Target, the quinol monooxygenase YgiN from Rhizobium: MATNNNETAALAPTTYFIKFKVKPGKNADFEKAIGEVMDGVREKETGNVYCDLLRFPEDHQTYAIVERFKDVEASAIHAEGEHIETFKAAILKNDLLDGPPEVQDLAFIRSK

Starting binder, a nanobody (VHH): EVQLVESGGGLVQAGGSLRLSCVASGITISRRTMAWYRQPPGNERDWVATINIFGAYYADSVKGRFTVSRDNAKNTLYLQMNSLEPEDTATYYCWDQQAQIWGQGTLVTVSS

In silico complex, binder last:
């Protein structure tokens, strides 16, 4: 089986910056939902290097996740995780977001 | 090199439907952030819809009438446009976030 099929190519890269614009009044629900993802990552994903939830100090409705995985396989495991599917369902069911999340695929260069 | 080629535009009566296609080459579209924009005559390009790993998102003006989807086997992004209105008249562009590449556009004219 070729490693270059569409499904395999879709699993790179290994570092992400993701921005979420949360609807007014939905911050606590969003933080609960994303917190469950992060718990799942901590408990189940040995290939995760870091996963940090951040909020913009001057725009409290905008959150970011910065995360890195050891390799493309670890990234694929994350993307297919049950906790990710639960999170996707939660944001739609509870109307948490004010527009699409911004997903930036990044190349890892170095860490200290 | 990445290329996006839109098709499916044309002249349609108000209340009608069209499906636009965007065939991609040089990339595998599975799981990528991709979007449809439109440029009404004499105006700036407006966001219409985005599909990413979290799902599909729509501008308020098209919500409930337009559906973005993709066929990974054909490497093609679709925009199904129902209940068309004269205000939907525009050149429609496919966009890929990672490559920062636009298609050439396909003209949709909605007559009253």
């Amino acid at each position: 089986m070729a490693t270059n099929n569409n499904e395999t190519a879709a699993l790179a890269p290994t570092t992400y910056f993701i921005k979420f614009k949360v609807k007014p009044g939905k911050n606590a629900d969003f933080e609960k939902a994303i917190g469950e993802v992060m718990d799942g990552v901590r408990e189940k994903e040995t290939g995760n290097v870091y996963c940090d939830l951040l909020r913009f100090p001057e725009d409290h409705q905008t959150y970011a996740i910065v995360e890195r995985f050891k390799d493309v396989e670890a990234s694929a495991i994350h993307a297919e995780g049950e906790h990710i599917e639960t999170f996707k369902a939660a944001i739609l069911k509870n109307d948490l977001l004010d527009g699409p999340p911004e997903v930036q695929d990044l190349a890892f260069i170095r860490s200290k | 090199e990445v290329q996006l080629v839109e098709s499916g535009g044309g002249l349609v009566q108000a209340g009608g439907s069209l499906r636009l296609s965007c065939v991609a080459s040089g990339i595998t579209i599975s799981r990528r952030t991709m979007a449809w924009y439109r440029q009404p005559p004499g105006n700036e390009r407006d966001w219409v819809a985005t599909i990413n790993i979290f799902g599909a998102y729509y501008a308020d003006s098209v919500k409930g009438r337009f559906t973005v989807s993709r066929d990974n086997a054909k490497n093609t992004l679709y925009l199904q446009m129902n209940s068309l209105e004269p205000e939907d008249t525009a050149t429609y562009y496919c966009w890929d976030q990672q490559a920062q590449i636009w298609g050439q556009g396909t003209l949709v004219t909605v007559s009253s």

The site includes a hydrophobic patch formed by target I18, F20, F87, P101 and V103, which the binder's F54 covers. Binder W47, T50 and Y57 rest against the adjoining target loop at P100, while binder N52 and Q97 hydrogen-bond to the target backbone.

All structures and outcomes here are computed predictions, untested by experiment. Numbering is sequential along each chain, without an antibody scheme, and residues are the binder's unless marked as the target's.

## Trial 1

What does N52->Y do in CDR2?

Prediction: The substitution is tolerated, without gain, so the starting design remains the running best. Tyrosine trades a hydrogen bond to the target P101 backbone for packing on target P100 and P101. The binder shifts, and new CDR1 contacts may offset those lost elsewhere.

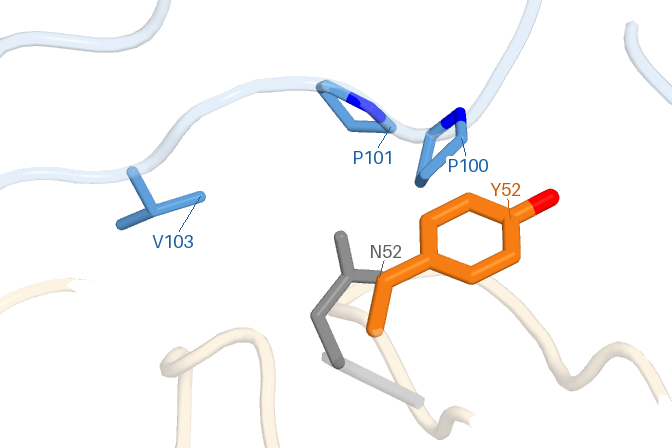
N52->Y beside target P100, P101 and V103, with the old side chain gray, the new one orange and target residues blue. These views use one predicted model apiece and draw its polar contacts as dashes; only those that persist from model to model count as bonds in the text.

## Trial 2

How do F54->Y in CDR2 and Q97->E in CDR3 fare together?

Prediction: Predicted binding is stronger, and both enter the running best. Y54 covers the same patch as phenylalanine, while E97 loses the backbone hydrogen bond to target V103. In the shifted pose, R31 gains a salt bridge to target E67 and packing on target Y16 and A79. These may explain the gain, but neither substitution is isolated.

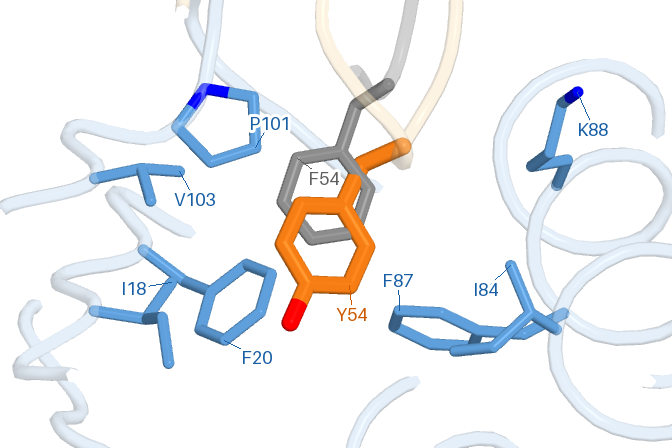
F54->Y among target I18, F20, F87, P101 and V103.

## Trial 3

What follows from Y54->V?

Prediction: Predicted affinity falls sharply, and Y54 stays. The binder can no longer be placed reliably. Valine is hydrophobic, but probably too short to span the patch that either aromatic ring covers.

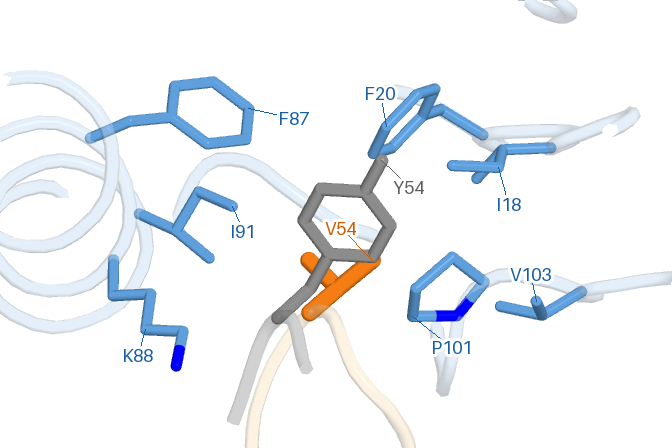
Y54->V with target I18, F20, F87 and P101.

## Trial 4

What happens with R31->G in CDR1, Y54->F in CDR2 and A99->R in CDR3?

Prediction: The calculation strongly disfavors the set, which is dropped. No dependable pose emerges. Glycine removes the side chain that bonded to target E67 and S75, and may loosen the loop. Phenylalanine fitted the starting design and A99 had no steady contact, but the blame cannot be apportioned.

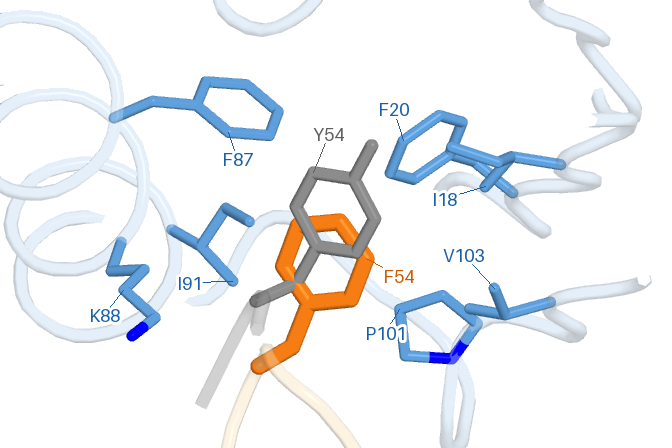
Y54->F with target I18, F20, F87 and V103.

## Trial 5

How does R31->F fare alone?

Prediction: Predicted affinity is about level, and the running best is unchanged. Arginine's bonds to target E67 and S75 give way to a ring lying against target A79 and E80. As the pose shifts, W47 regains target P100 and R32 loses its salt bridge to target D105. The trades appear to cancel.

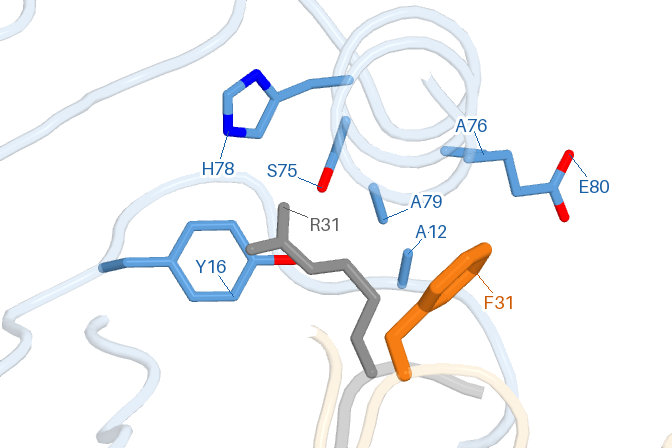
R31->F near target Y16, S75, A79 and E80.

## Trial 6

What if R31->F comes with S30->R in CDR1 and Q100->G in CDR3?

Prediction: This design is superior by the score and becomes the running best. Where serine had no steady contact, R30 forms a salt bridge with target E80. F31 lies on target A76, A79 and E80, and binder position 100 remains unengaged. Since R31->F alone changed little, the bridge is a plausible cause, though Q100->G may contribute.

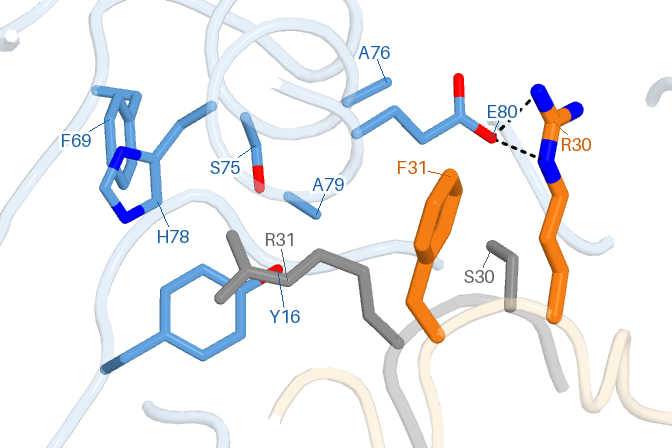
R31->F and S30->R near target A76, A79 and E80.

## Trial 7

What is the effect of I53->L in CDR2?

Prediction: Predicted binding is weaker, so I53 stays. Both isomers touch target A79, while elsewhere F31 exchanges target E80 for target P13. The contacts offer no clear explanation; isoleucine's branching near the backbone may suit the loop better.

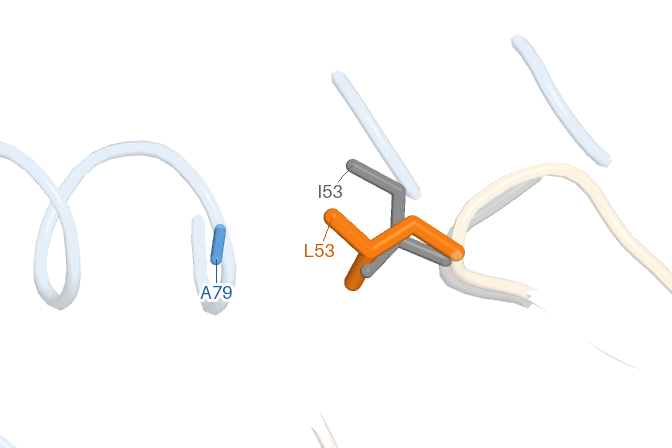
I53->L beside target A79.

## Trial 8

How does the design respond to T50->K in CDR2?

Prediction: The substitution is predicted to be very damaging and is discarded. Threonine sits against target P100, whereas with lysine the pose is uncertain. A long, charged side chain probably fits poorly against that nonpolar ring.

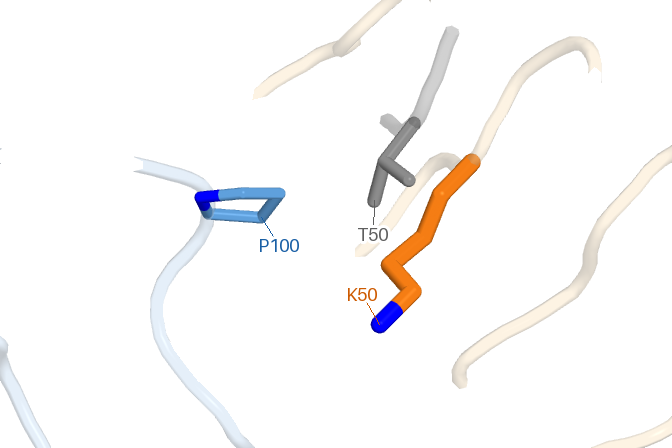
T50->K beside target P100.

## Trial 9

What comes of pairing N52->F with E97->S?

Prediction: The pair is far inferior by the score, and neither is kept. F52 meets target I18, P101 and V103 but cannot make asparagine's hydrogen bond, and S97 only grazes the target. The binder shifts, parting T50 from target P100 and Y54 from target P101. Tyrosine was tolerated at position 52 earlier, so ring size alone is an incomplete explanation.

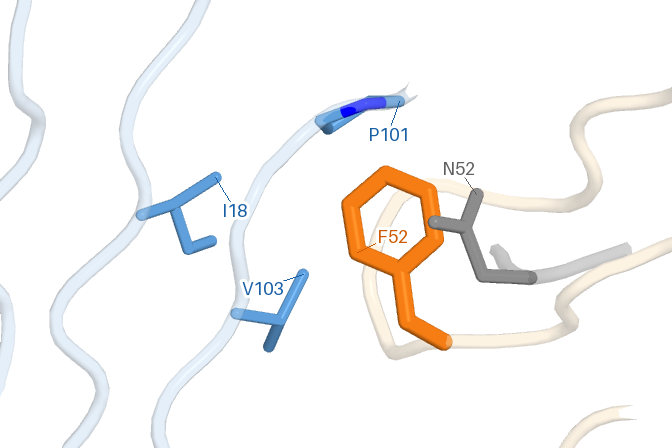
N52->F with target I18, P101 and V103.

## Trial 10

What about T33->R in CDR1 with Y57->D in CDR2?

Prediction: Predicted affinity falls steeply, and the running best stands. No convincing pose is found. Y57 lay along target L97, G99, P100 and P101, a nonpolar stretch that aspartate would probably cover poorly. Arginine may also crowd a spot where T33 merely brushed target V103.

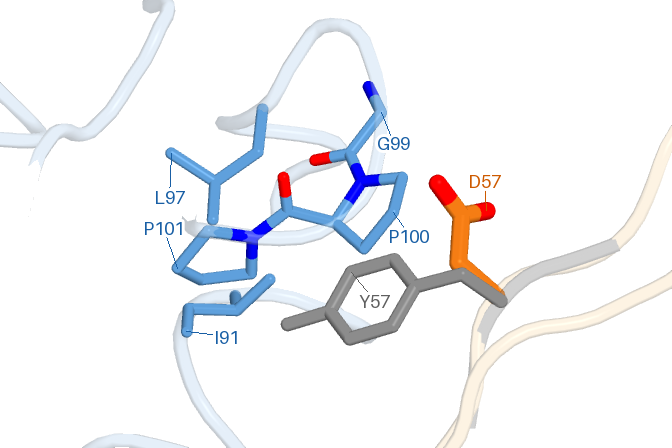
Y57->D laid onto the earlier design's pose, with target L97, G99, P100 and P101.

## Trial 11

What does T33->S do?

Prediction: The calculation favors it, and S33 joins the running best. A glancing contact moves from target V103 to target P101, and N52 gains packing on target V103. Removing a methyl group may give neighboring residues room to settle.

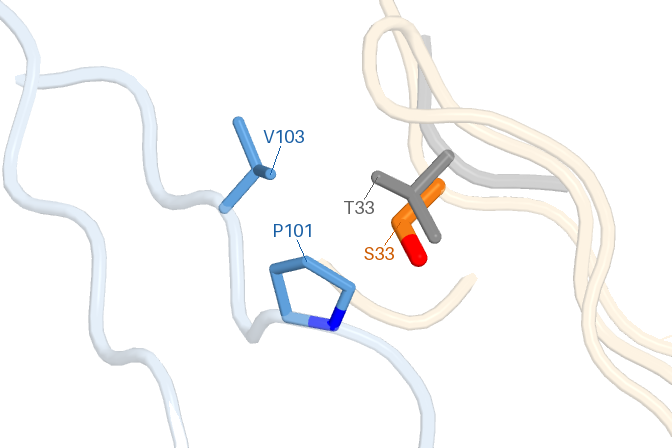
T33->S near target P101 and V103.

## Trial 12

How does Q98->R fare in CDR3?

Prediction: Predicted binding is weaker, and Q98 is retained. Arginine gains a salt bridge with target D105 but loses glutamine's hydrogen bond to that residue's backbone and its packing on target Q104. The charge pair apparently does not repay that fit.

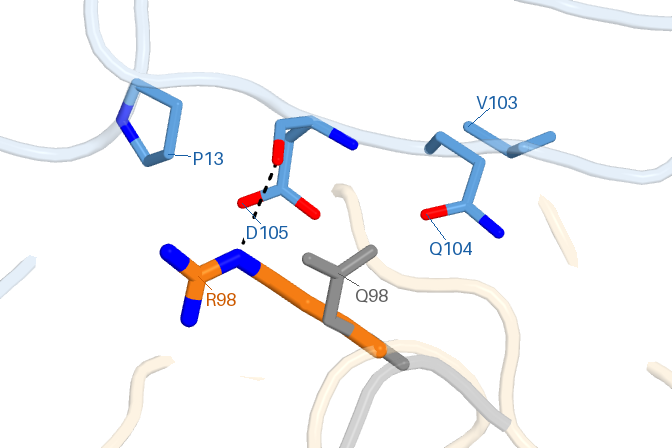
Q98->R near target V103, Q104 and D105.

## Trial 13

What results from R30->L, E97->Y and Q98->L together?

Prediction: The set is predicted to be highly damaging and is dropped. The binder has no reliable placement. Although the like-charge pairing of E97 with target E102 is gone, the leucines cannot replace R30's salt bridge to target E80 or Q98's hydrogen bond to target D105. Those losses may dominate.

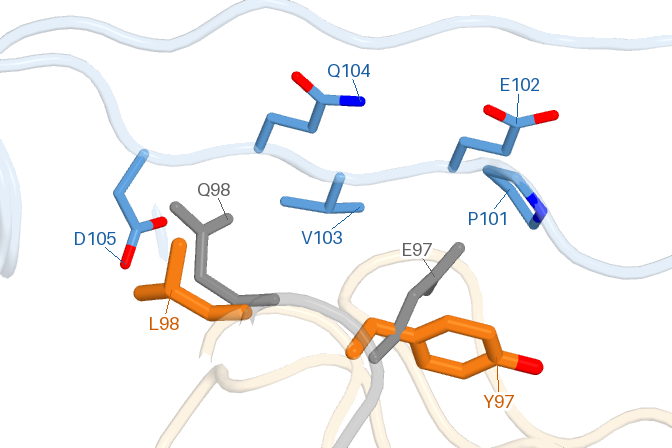
Q98->L and E97->Y laid onto the earlier design's pose, along target P101 to D105.

## Trial 14

What happens when T50->I accompanies E97->R?

Prediction: Predicted binding is much weaker, so neither carries forward. R97 turns the like-charge pairing with target E102 into a salt bridge, and I50 still touches target P100. However, Y57 loses target L97 and G99. Disturbed loop packing may outweigh the bridge, and either substitution could be responsible.

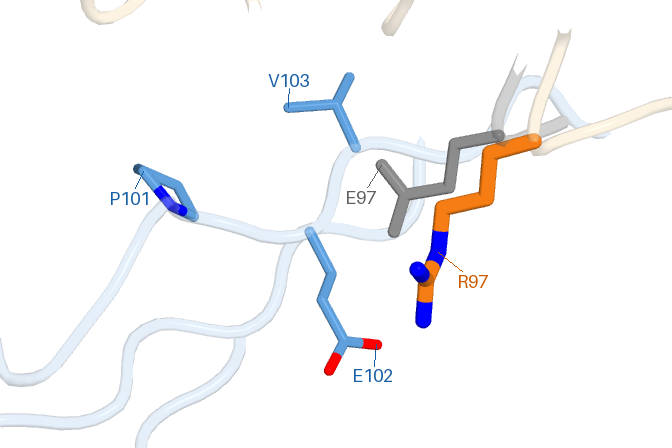
E97->R beside target P101, E102 and V103.

## Trial 15

What is the effect of M34->L in CDR1?

Prediction: Predicted affinity rises, giving a new running best. Neither side chain steadily touches the target, so the effect is probably indirect, through the binder's own packing. I53 reaches target I84. At target V103, S33 gains packing and E97 a backbone hydrogen bond, while N52 and Y54 lose contact.

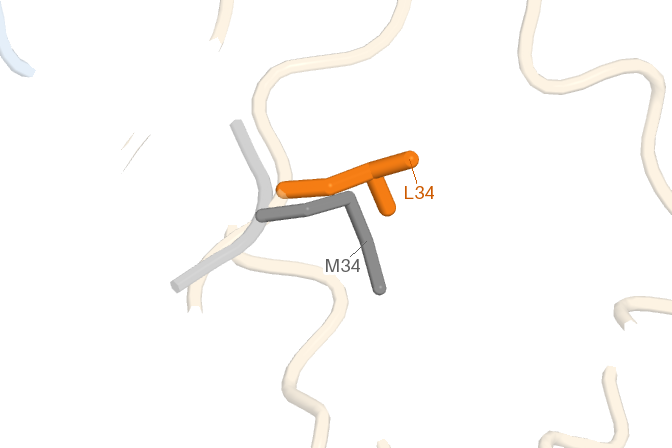
M34->L, with no target residue close enough to be drawn.

## Trial 16

How do F31->M, I53->Y and Q98->Y fare, one in each CDR?

Prediction: The combination is strongly disfavored by the calculation and is not kept. M31 leaves target A76 and E80 for target Y16 and S75, and Y53 adds packing and a hydrogen bond to target E67. Meanwhile, Y98 lacks glutamine's hydrogen bond to target D105, and E97 loses its own to target V103. The losses along this strand may outweigh the gains, though no substitution is isolated.

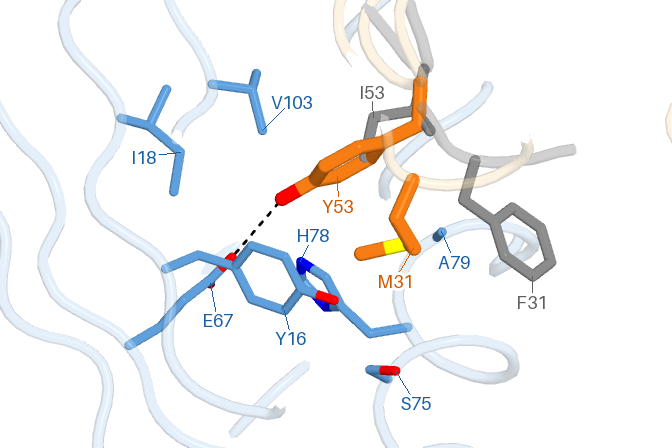
I53->Y and F31->M near target Y16, E67, S75, H78 and A79.

## What this target wants

The overall best design comes from trial 15 and is far superior to the start by the score. It carries S30->R, R31->F, T33->S, M34->L, F54->Y, Q97->E and Q100->G.

Final sequence: EVQLVESGGGLVQAGGSLRLSCVASGITIRFRSLAWYRQPPGNERDWVATINIYGAYYADSVKGRFTVSRDNAKNTLYLQMNSLEPEDTATYYCWDEQAGIWGQGTLVTVSS

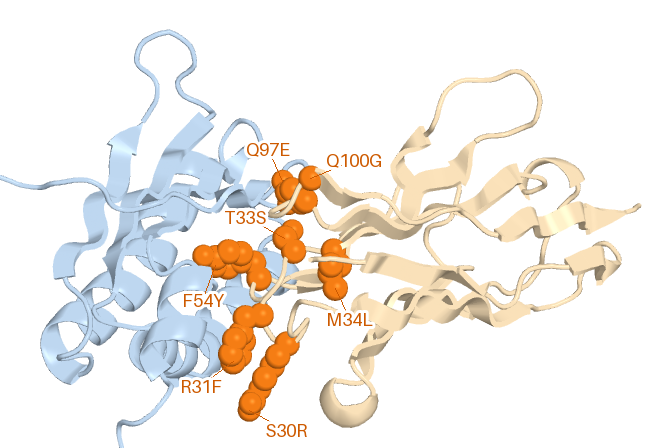
The final complex, with the target pale blue, the binder pale orange and side chains that differ from the start as orange spheres.

The predictions favor an aromatic center in CDR2, with Y54 on target I18, F20, F87 and P101, and Y57 along the target's proline-containing loop. Around these they favor compact T50, hydrogen-bonding N52, and isoleucine over leucine at position 53.

In CDR1, the favored design sets R30 and F31 against the target helix bearing E80, and pairs R32 with target D105. Small S33 and noncontacting L34 each help as single substitutions. In CDR3, polar E97 and Q98 hydrogen-bond to target V103 and D105.

The predictions argue against valine at binder position 54, lysine at 50 and, less certainly, aspartate at 57. They also caution against pursuing salt bridges at the expense of existing fit: designs with arginine at binder position 97 or 98 form one and still fare worse.